# Side-chain replacements in a minibinder against a DUF5405 domain-containing protein

An arginine stood out from a leucine-rich helix of the target, a DUF5405 domain-containing protein, and met the first residues of an 89-residue helical minibinder. All structures and binding outcomes described here were computed, not measured.

Target sequence: MKVQIEGNLYIEHDGRQFIIKQYTGKLDSKGSEAYAAIGYYTKLEFAIKRLVQLKISESTAATLRELLTEVESIGEYIRSKIDF

Starting binder sequence: SLLDELENAKDPEEAIRLLNKIIDLIQEAFLDEKPTEQQKKIFEDFLKDMDKVFEKPLKIAEKDEDEENQIKNLKKQIKELLEAIKKLS

A model of the two together, with the target as the first chain:
Amino acid sequence: MKVQIEGNLYIEHDGRQFIIKQYTGKLDSKGSEAYAAIGYYTKLEFAIKRLVQLKISESTAATLRELLTEVESIGEYIRSKIDF
Amino acid sequence: SLLDELENAKDPEEAIRLLNKIIDLIQEAFLDEKPTEQQKKIFEDFLKDMDKVFEKPLKIAEKDEDEENQIKNLKKQIKELLEAIKKLS
Repeated sequence: MKVQIEGNLYIEHDGRQFIIKQYTGKLDSKGSEAYAAIGYYTKLEFAIKRLVQLKISESTAATLRELLTEVESIGEYIRSKIDF
Repeated sequence: SLLDELENAKDPEEAIRLLNKIIDLIQEAFLDEKPTEQQKKIFEDFLKDMDKVFEKPLKIAEKDEDEENQIKNLKKQIKELLEAIKKLS
């Protein structure tokens, strides 16, 4: 599995675990696409939760009403990329 | 919004479903994460308003003790969850 979430951010599975990767646009020493591993997860839901947390840390919401709407929207967006 | 839907819930079952969804969203986004200062203020402001937010859901459920108690328990869970998140400093 290799799924683009947005921009240079991907969720991939290497046969053992899920990986959140952020590609840099450069090549590594082997000539492969370089990336930073954000995290490694045994279950997809853990990776999704981490992506939600990363996005919500940038939130400008002023009320819980707005914040919950944003969390719900972010979660729905990420899951839509994964569940075709 | 989910809070608008909660305040306008038509029956206790809808209110309970919405409250469980709210808890799930809070856990998903904030569990084990240090909140920003703006997020702490958001939580503090909501904690001040909780009794008002729950007035209608509890009145709708007053006819059924089990449903009223479940809504009271969910209110308590949300309060405890937000307080716990605020302490992650």

Every replacement was made in the binder. Each mutant was built from and compared with the running best, initially the starting design.

## Helix 1, helix 2 and the following loop

The first mutant carried arginine in place of Leu3, leucine in place of Phe30 and alanine in place of Glu33. Leu3 had rested against target Leu64, Arg65 and Leu68, and Phe30 against target Ile56 and Leu67. Glu33 had formed a salt bridge with target Arg50 and touched Gln53. The mutant was predicted to bind far worse, and no reliable bound arrangement emerged. A positive charge beside Arg65 and a smaller side chain at position 30 were both plausible causes.

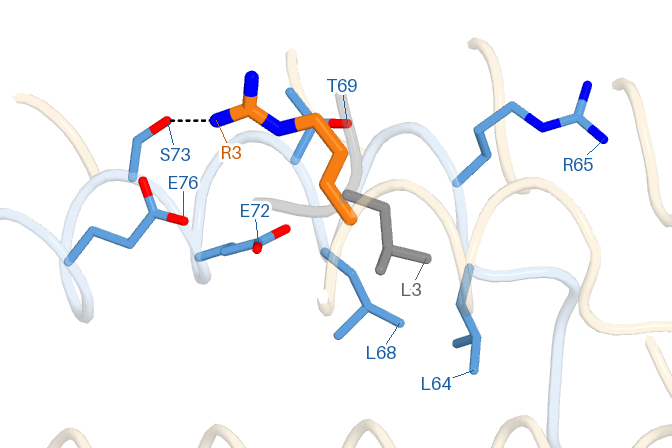
Arginine in place of Leu3 near target Leu64, Arg65 and Leu68, with the old side chain gray, the new one orange and target residues blue. Throughout, dashed lines are the polar contacts of just the one model drawn; the discussion ignores those that don't recur across predictions.

Next came tyrosine in place of Glu28, in helix 2. The glutamate had lain against target Lys49 and Val52, with a backbone hydrogen bond to Gln53 and a salt bridge to Arg79, but also close to the like charge of target Glu45. This replacement was predicted to improve binding, and the mutant became the running best. Tyr28 gave up the Arg79 bridge, kept the other favorable contacts and hydrogen-bonded to the Lys49 backbone, while binder Asp32 paired with Lys49. A neutral ring probably suited this partly nonpolar spot and relieved repulsion from Glu45.

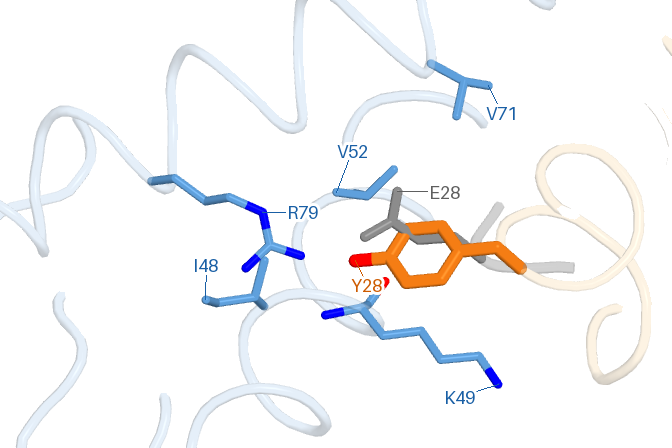
Tyrosine in place of Glu28, with target Lys49, Val52 and Arg79.

Leucine in place of Glu68 altered a helix 4 position that had no lasting contact with the target. Predicted binding was essentially unchanged, and the replacement was not kept. The leucine likewise stayed clear of the target.

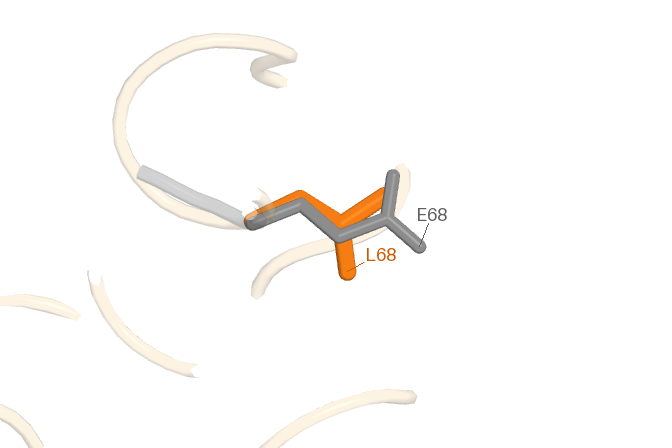
Leucine in place of Glu68, with no target residue near enough to draw.

## Contacts along the target's Lys49 to Leu68 stretch

One mutant combined methionine in place of Leu3, alanine in place of Tyr28 and valine in place of Ile42. Leu3 had touched target Leu64 and Arg65, Tyr28 had covered Lys49 and Val52, and Ile42, in helix 3, had spanned Ala61 to Leu64 as well as Leu67. It was expected to be a weaker binder and was set aside. Met3 reached only Arg65, Ala28 kept only the backbone bond to Gln53, and Val42 lost Ala61 and Leu67. Removal of the ring was a likely contributor, though it was not isolated.

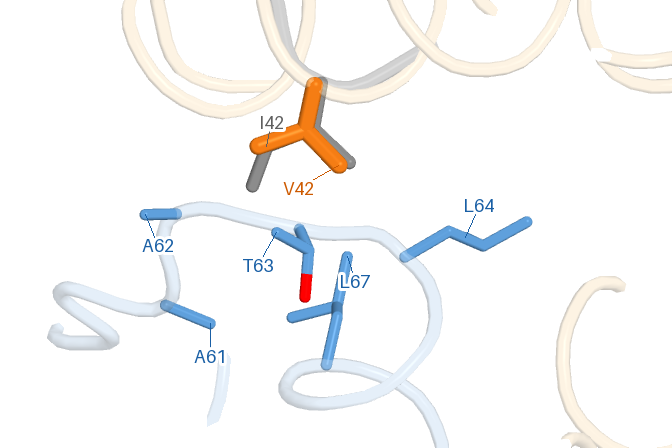
Valine in place of Ile42, with target Ala61 to Leu64 and Leu67.

Isoleucine in place of Lys34 changed a loop residue with no persistent partner on the target. The mutant was predicted to bind about as well as the running best, which stood. Ile34 found no partner either, and binder Asp32 lost its bridge to target Lys49 at no evident cost.

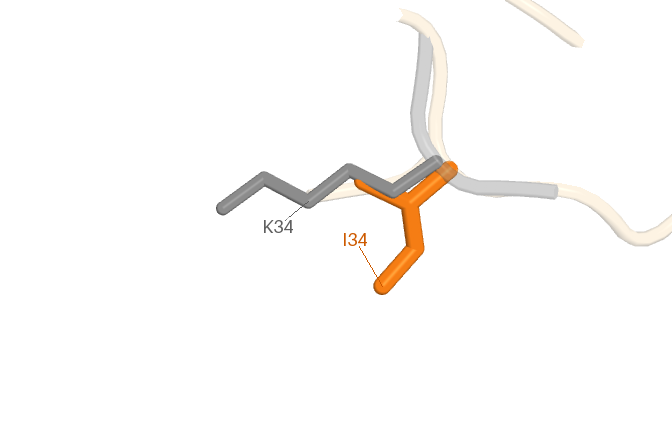
Isoleucine in place of Lys34, with no target residue in drawing range.

The next mutant had isoleucine in place of Leu3, glutamate in place of Gln27 and valine in place of Glu33. Leu3 had contacted target Leu64 and Arg65, Gln27 had made no stable contact, and Glu33 had engaged target Arg50 and Gln53. Together the replacements were predicted to strengthen binding, and all were carried forward in the new running best. Ile3 lay against Arg65 and Leu68, Glu27 remained free, and Val33 kept Gln53 without the Arg50 bridge. The branched isoleucine may have fitted the helix surface better, but no single replacement could be credited.

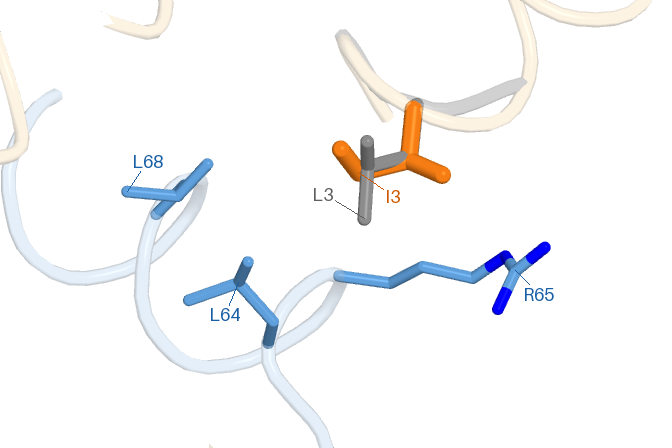
Isoleucine in place of Leu3, with target Leu64, Arg65 and Leu68.

## The loop and helix 3

Glycine in place of Leu31, proline in place of Glu37 and leucine in place of Ile85 affected the loop, helix 3 and helix 4, respectively. None of the old residues had held a contact with the target. No appreciable change in binding was predicted, and the running best was retained. The new residues also stayed off the target, although binder Phe30 slipped from target Val71 and the Asp32 bridge lapsed.

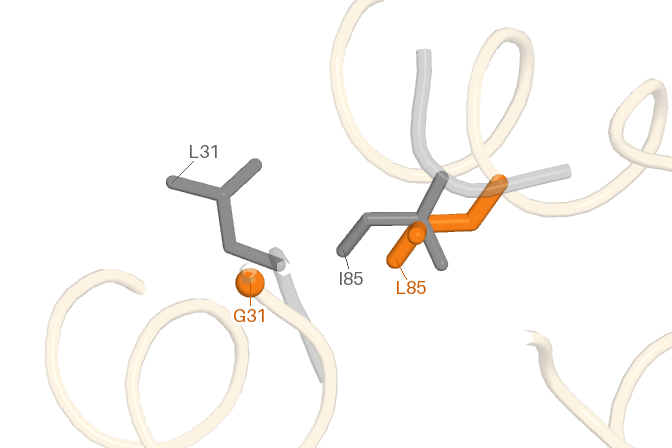
Glycine in place of Leu31 and leucine in place of Ile85, with no target residue close enough to show.

Another mutant introduced glutamine in place of Glu7, serine in place of Asn20 and valine in place of Ile42. Glu7 had formed a salt bridge with target Arg65, Asn20 had no regular partner, and Ile42 had touched target Ala62, Thr63, Leu64 and Leu67. Predicted binding stayed level, so none was adopted. Gln7 only grazed Arg65, Ser20 made no contact, and Val42 lost Leu67. Binder Asp4 still paired with Arg65, which may have made the Glu7 charge dispensable.

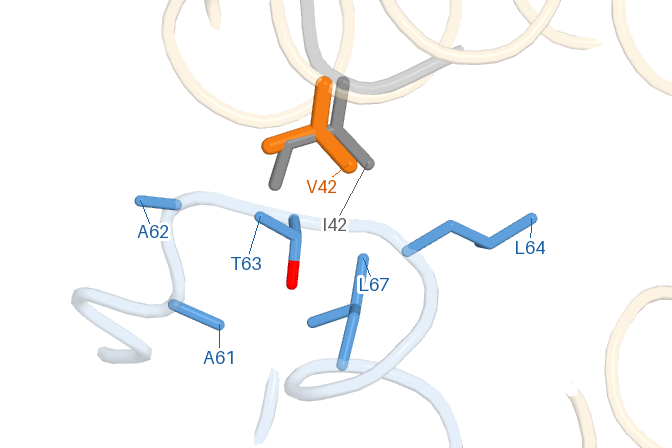
Valine in place of Ile42, beside target Ala62, Thr63, Leu64 and Leu67.

Valine in place of Ile42 was then tested alone, against the same target patch. This mutant was expected to bind much like the running best, and isoleucine was kept. The shorter side chain again fell short of target Leu67, but binder Phe43 now reached it, apparently compensating.

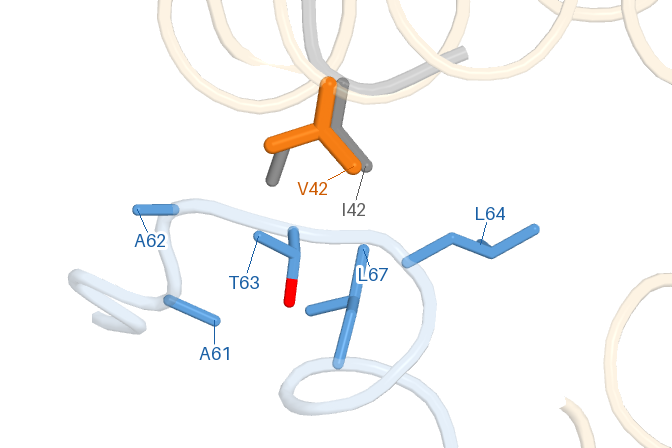
Valine in place of Ile42 as a single replacement, with target Ala61 to Leu64 and Leu67.

Glutamate in place of Phe43 exchanged a helix 3 residue that had leaned on target Leu64. It was predicted to impair binding severely and was discarded. The complex could not be modelled with confidence. A carboxylate among the target's leucines would probably shed water without finding a compensating charge, and the ring's nonpolar surface would be lost too.

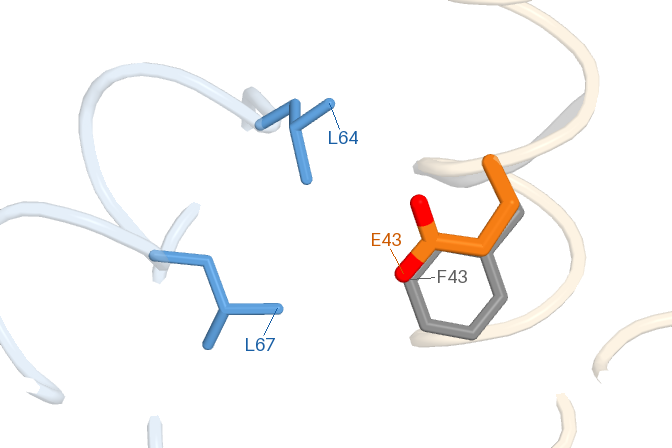
Glutamate in place of Phe43, near target Leu64 and Leu67.

## The surface from Ile56 to Glu72 of the target

Glutamate in place of Ile3 was combined with leucine in place of Ile22 and alanine in place of Leu25. Ile3 had touched target Arg65 and Leu68, Ile22 had met Leu68, and Leu25 had lain along Glu72. The mutant was predicted to bind much more weakly and was dropped. Glu3 gained a salt bridge to Arg65 but left Leu68, which Leu22 and Ala25 merely brushed. Although binder Ile26 moved against Leu68, the new charge pair apparently could not make up for the lost nonpolar packing.

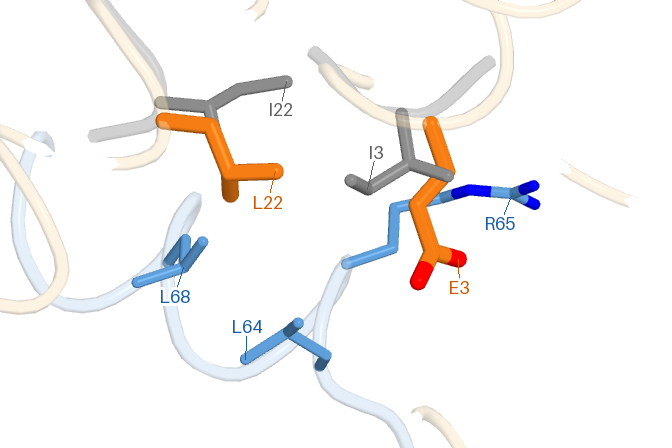
Glutamate in place of Ile3 and leucine in place of Ile22, with target Leu64, Arg65 and Leu68.

The following mutant bore leucine in place of Asp4, valine in place of Ala29 and leucine in place of Phe30. Asp4 had paired with target Arg65, Ala29 had touched Val71, and Phe30 had spanned Ile56, Leu67 and Val71. These replacements were predicted to weaken binding sharply and were not kept. Leu4 lost the target, and Leu30 retained only Leu67. Val29 gained target Val52, Gln53 and Ile56, while binder Tyr28 lost Val52 and Gln53, suggesting that the added bulk displaced its neighbor.

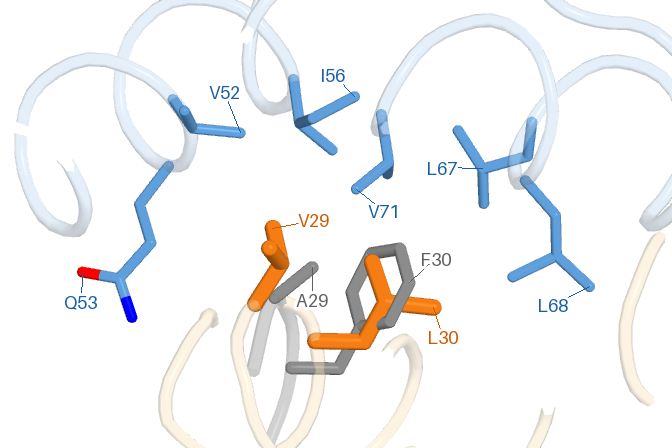
Valine in place of Ala29 and leucine in place of Phe30, with target Val52, Gln53, Ile56, Leu67 and Val71.

Threonine in place of Ile26, arginine in place of Phe30 and isoleucine in place of Phe46 came next. Ile26 had skimmed target Leu68, Phe30 had covered Ile56, Leu67 and Val71, and Phe46 had rested on Leu64. A far weaker binder was expected, and the running best stood. The model gave no trustworthy placement on the target. Burying arginine in a hydrophobic patch was a likely penalty, though the other replacements may have added to it.

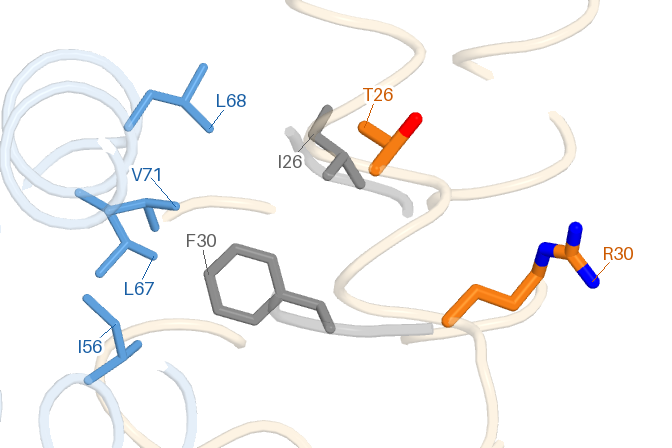
Arginine in place of Phe30 and threonine in place of Ile26, laid onto the earlier design's pose, with target Ile56, Leu67, Leu68 and Val71.

## Helix 3 and the binder's amino terminus

Glutamate in place of Met50 changed a helix 3 residue that had made no sustained contact with the target. The prediction for binding hardly moved, and methionine stayed. Glu50 did not engage the target either, which probably explained the tolerance for its charge.

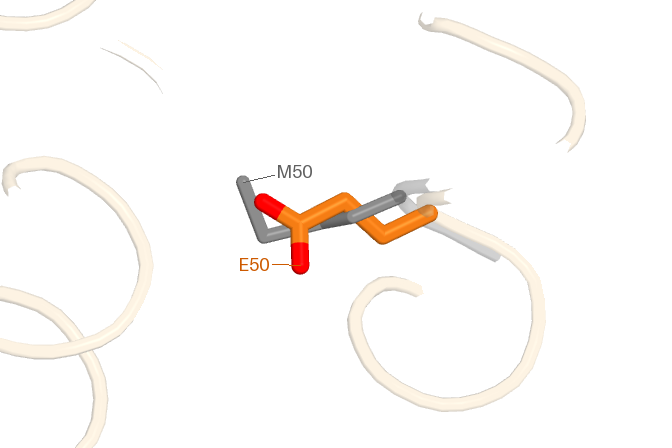
Glutamate in place of Met50, with no target residue near enough to appear.

A further mutant had tyrosine in place of Phe43, leucine in place of Phe46 and lysine in place of Val53. Both phenylalanines had pressed against target Leu64, and binder Val53 had lightly touched target Arg65. It was predicted to bind far worse and was not adopted. Tyr43 left Leu64 and only grazed Leu67, Leu46 still met Leu64, and Lys53 made no lasting contact. As with glutamate, a polar group at position 43 may have disturbed the leucine patch, though the smaller Leu46 or a lysine near Arg65 could also have mattered.

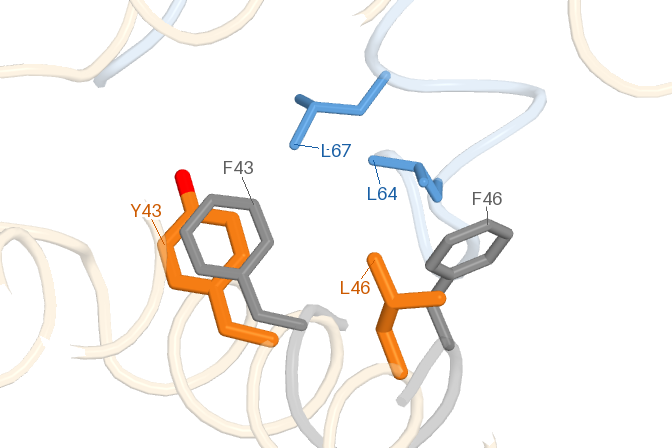
Tyrosine in place of Phe43 and leucine in place of Phe46, with target Leu64 and Leu67.

Tryptophan in place of Ile3 was tested with methionine in place of Gln39 and methionine in place of Ile42. Ile3 had contacted target Arg65 and Leu68, Gln39 had brushed Ile56, Ser57 and Leu67, and Ile42 had covered Ala62 to Leu64 and Leu67. The combination was predicted to impair binding greatly and was set aside. Trp3 kept those contacts and hydrogen-bonded to target Thr69 and the Arg65 backbone, while Met39 only skimmed Ile56 and Met42 lost Leu67. Binder Asp4 and Glu7 lost their bridges to Arg65, and Ile22 left Leu68, suggesting that the large ring pushed its neighbors out of position.

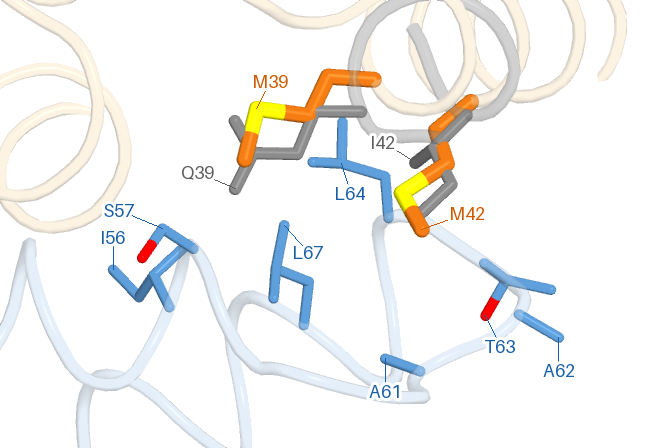
Methionine in place of Ile42 and of Gln39, with target Ile56, Ser57, Ala62, Thr63, Leu64 and Leu67.

## The whole interface

The best design overall differed from the start by Ile3, Glu27, Tyr28 and Val33. It was predicted to bind more tightly than the starting design, with a confidently modelled interface.

Final binder sequence: SLIDELENAKDPEEAIRLLNKIIDLIEYAFLDVKPTEQQKKIFEDFLKDMDKVFEKPLKIAEKDEDEENQIKNLKKQIKELLEAIKKLS

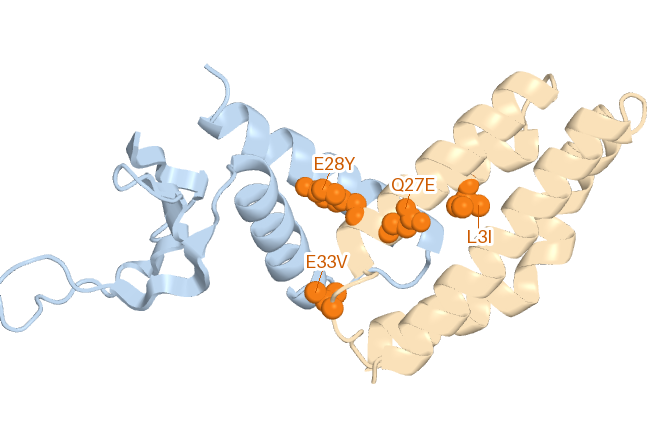
The final complex, with the target pale blue, the binder pale orange and side chains that differ from the start as orange spheres.

The predictions favored a hydrophobic center: binder Phe43 and Phe46 against target Leu64, Phe30 across Ile56, Leu67 and Val71, and Ile22 against Leu68. They accepted isoleucine or valine at position 42 and favored a medium-sized aliphatic residue at position 3. At the rim, they preferred tyrosine to glutamate at position 28, over target Lys49 and Val52. Binder Asp4, Glu7 and Asp49 paired with target Arg65, and Lys21 with Glu72, although the Glu7 charge appeared optional.

The predictions argued most directly against a negative charge at position 43. Combined replacements also cautioned against charge or great bulk at position 3, a smaller or charged residue at 30, and added bulk at 29. New salt bridges or hydrogen bonds did not rescue predicted binding when the surrounding packing was disturbed.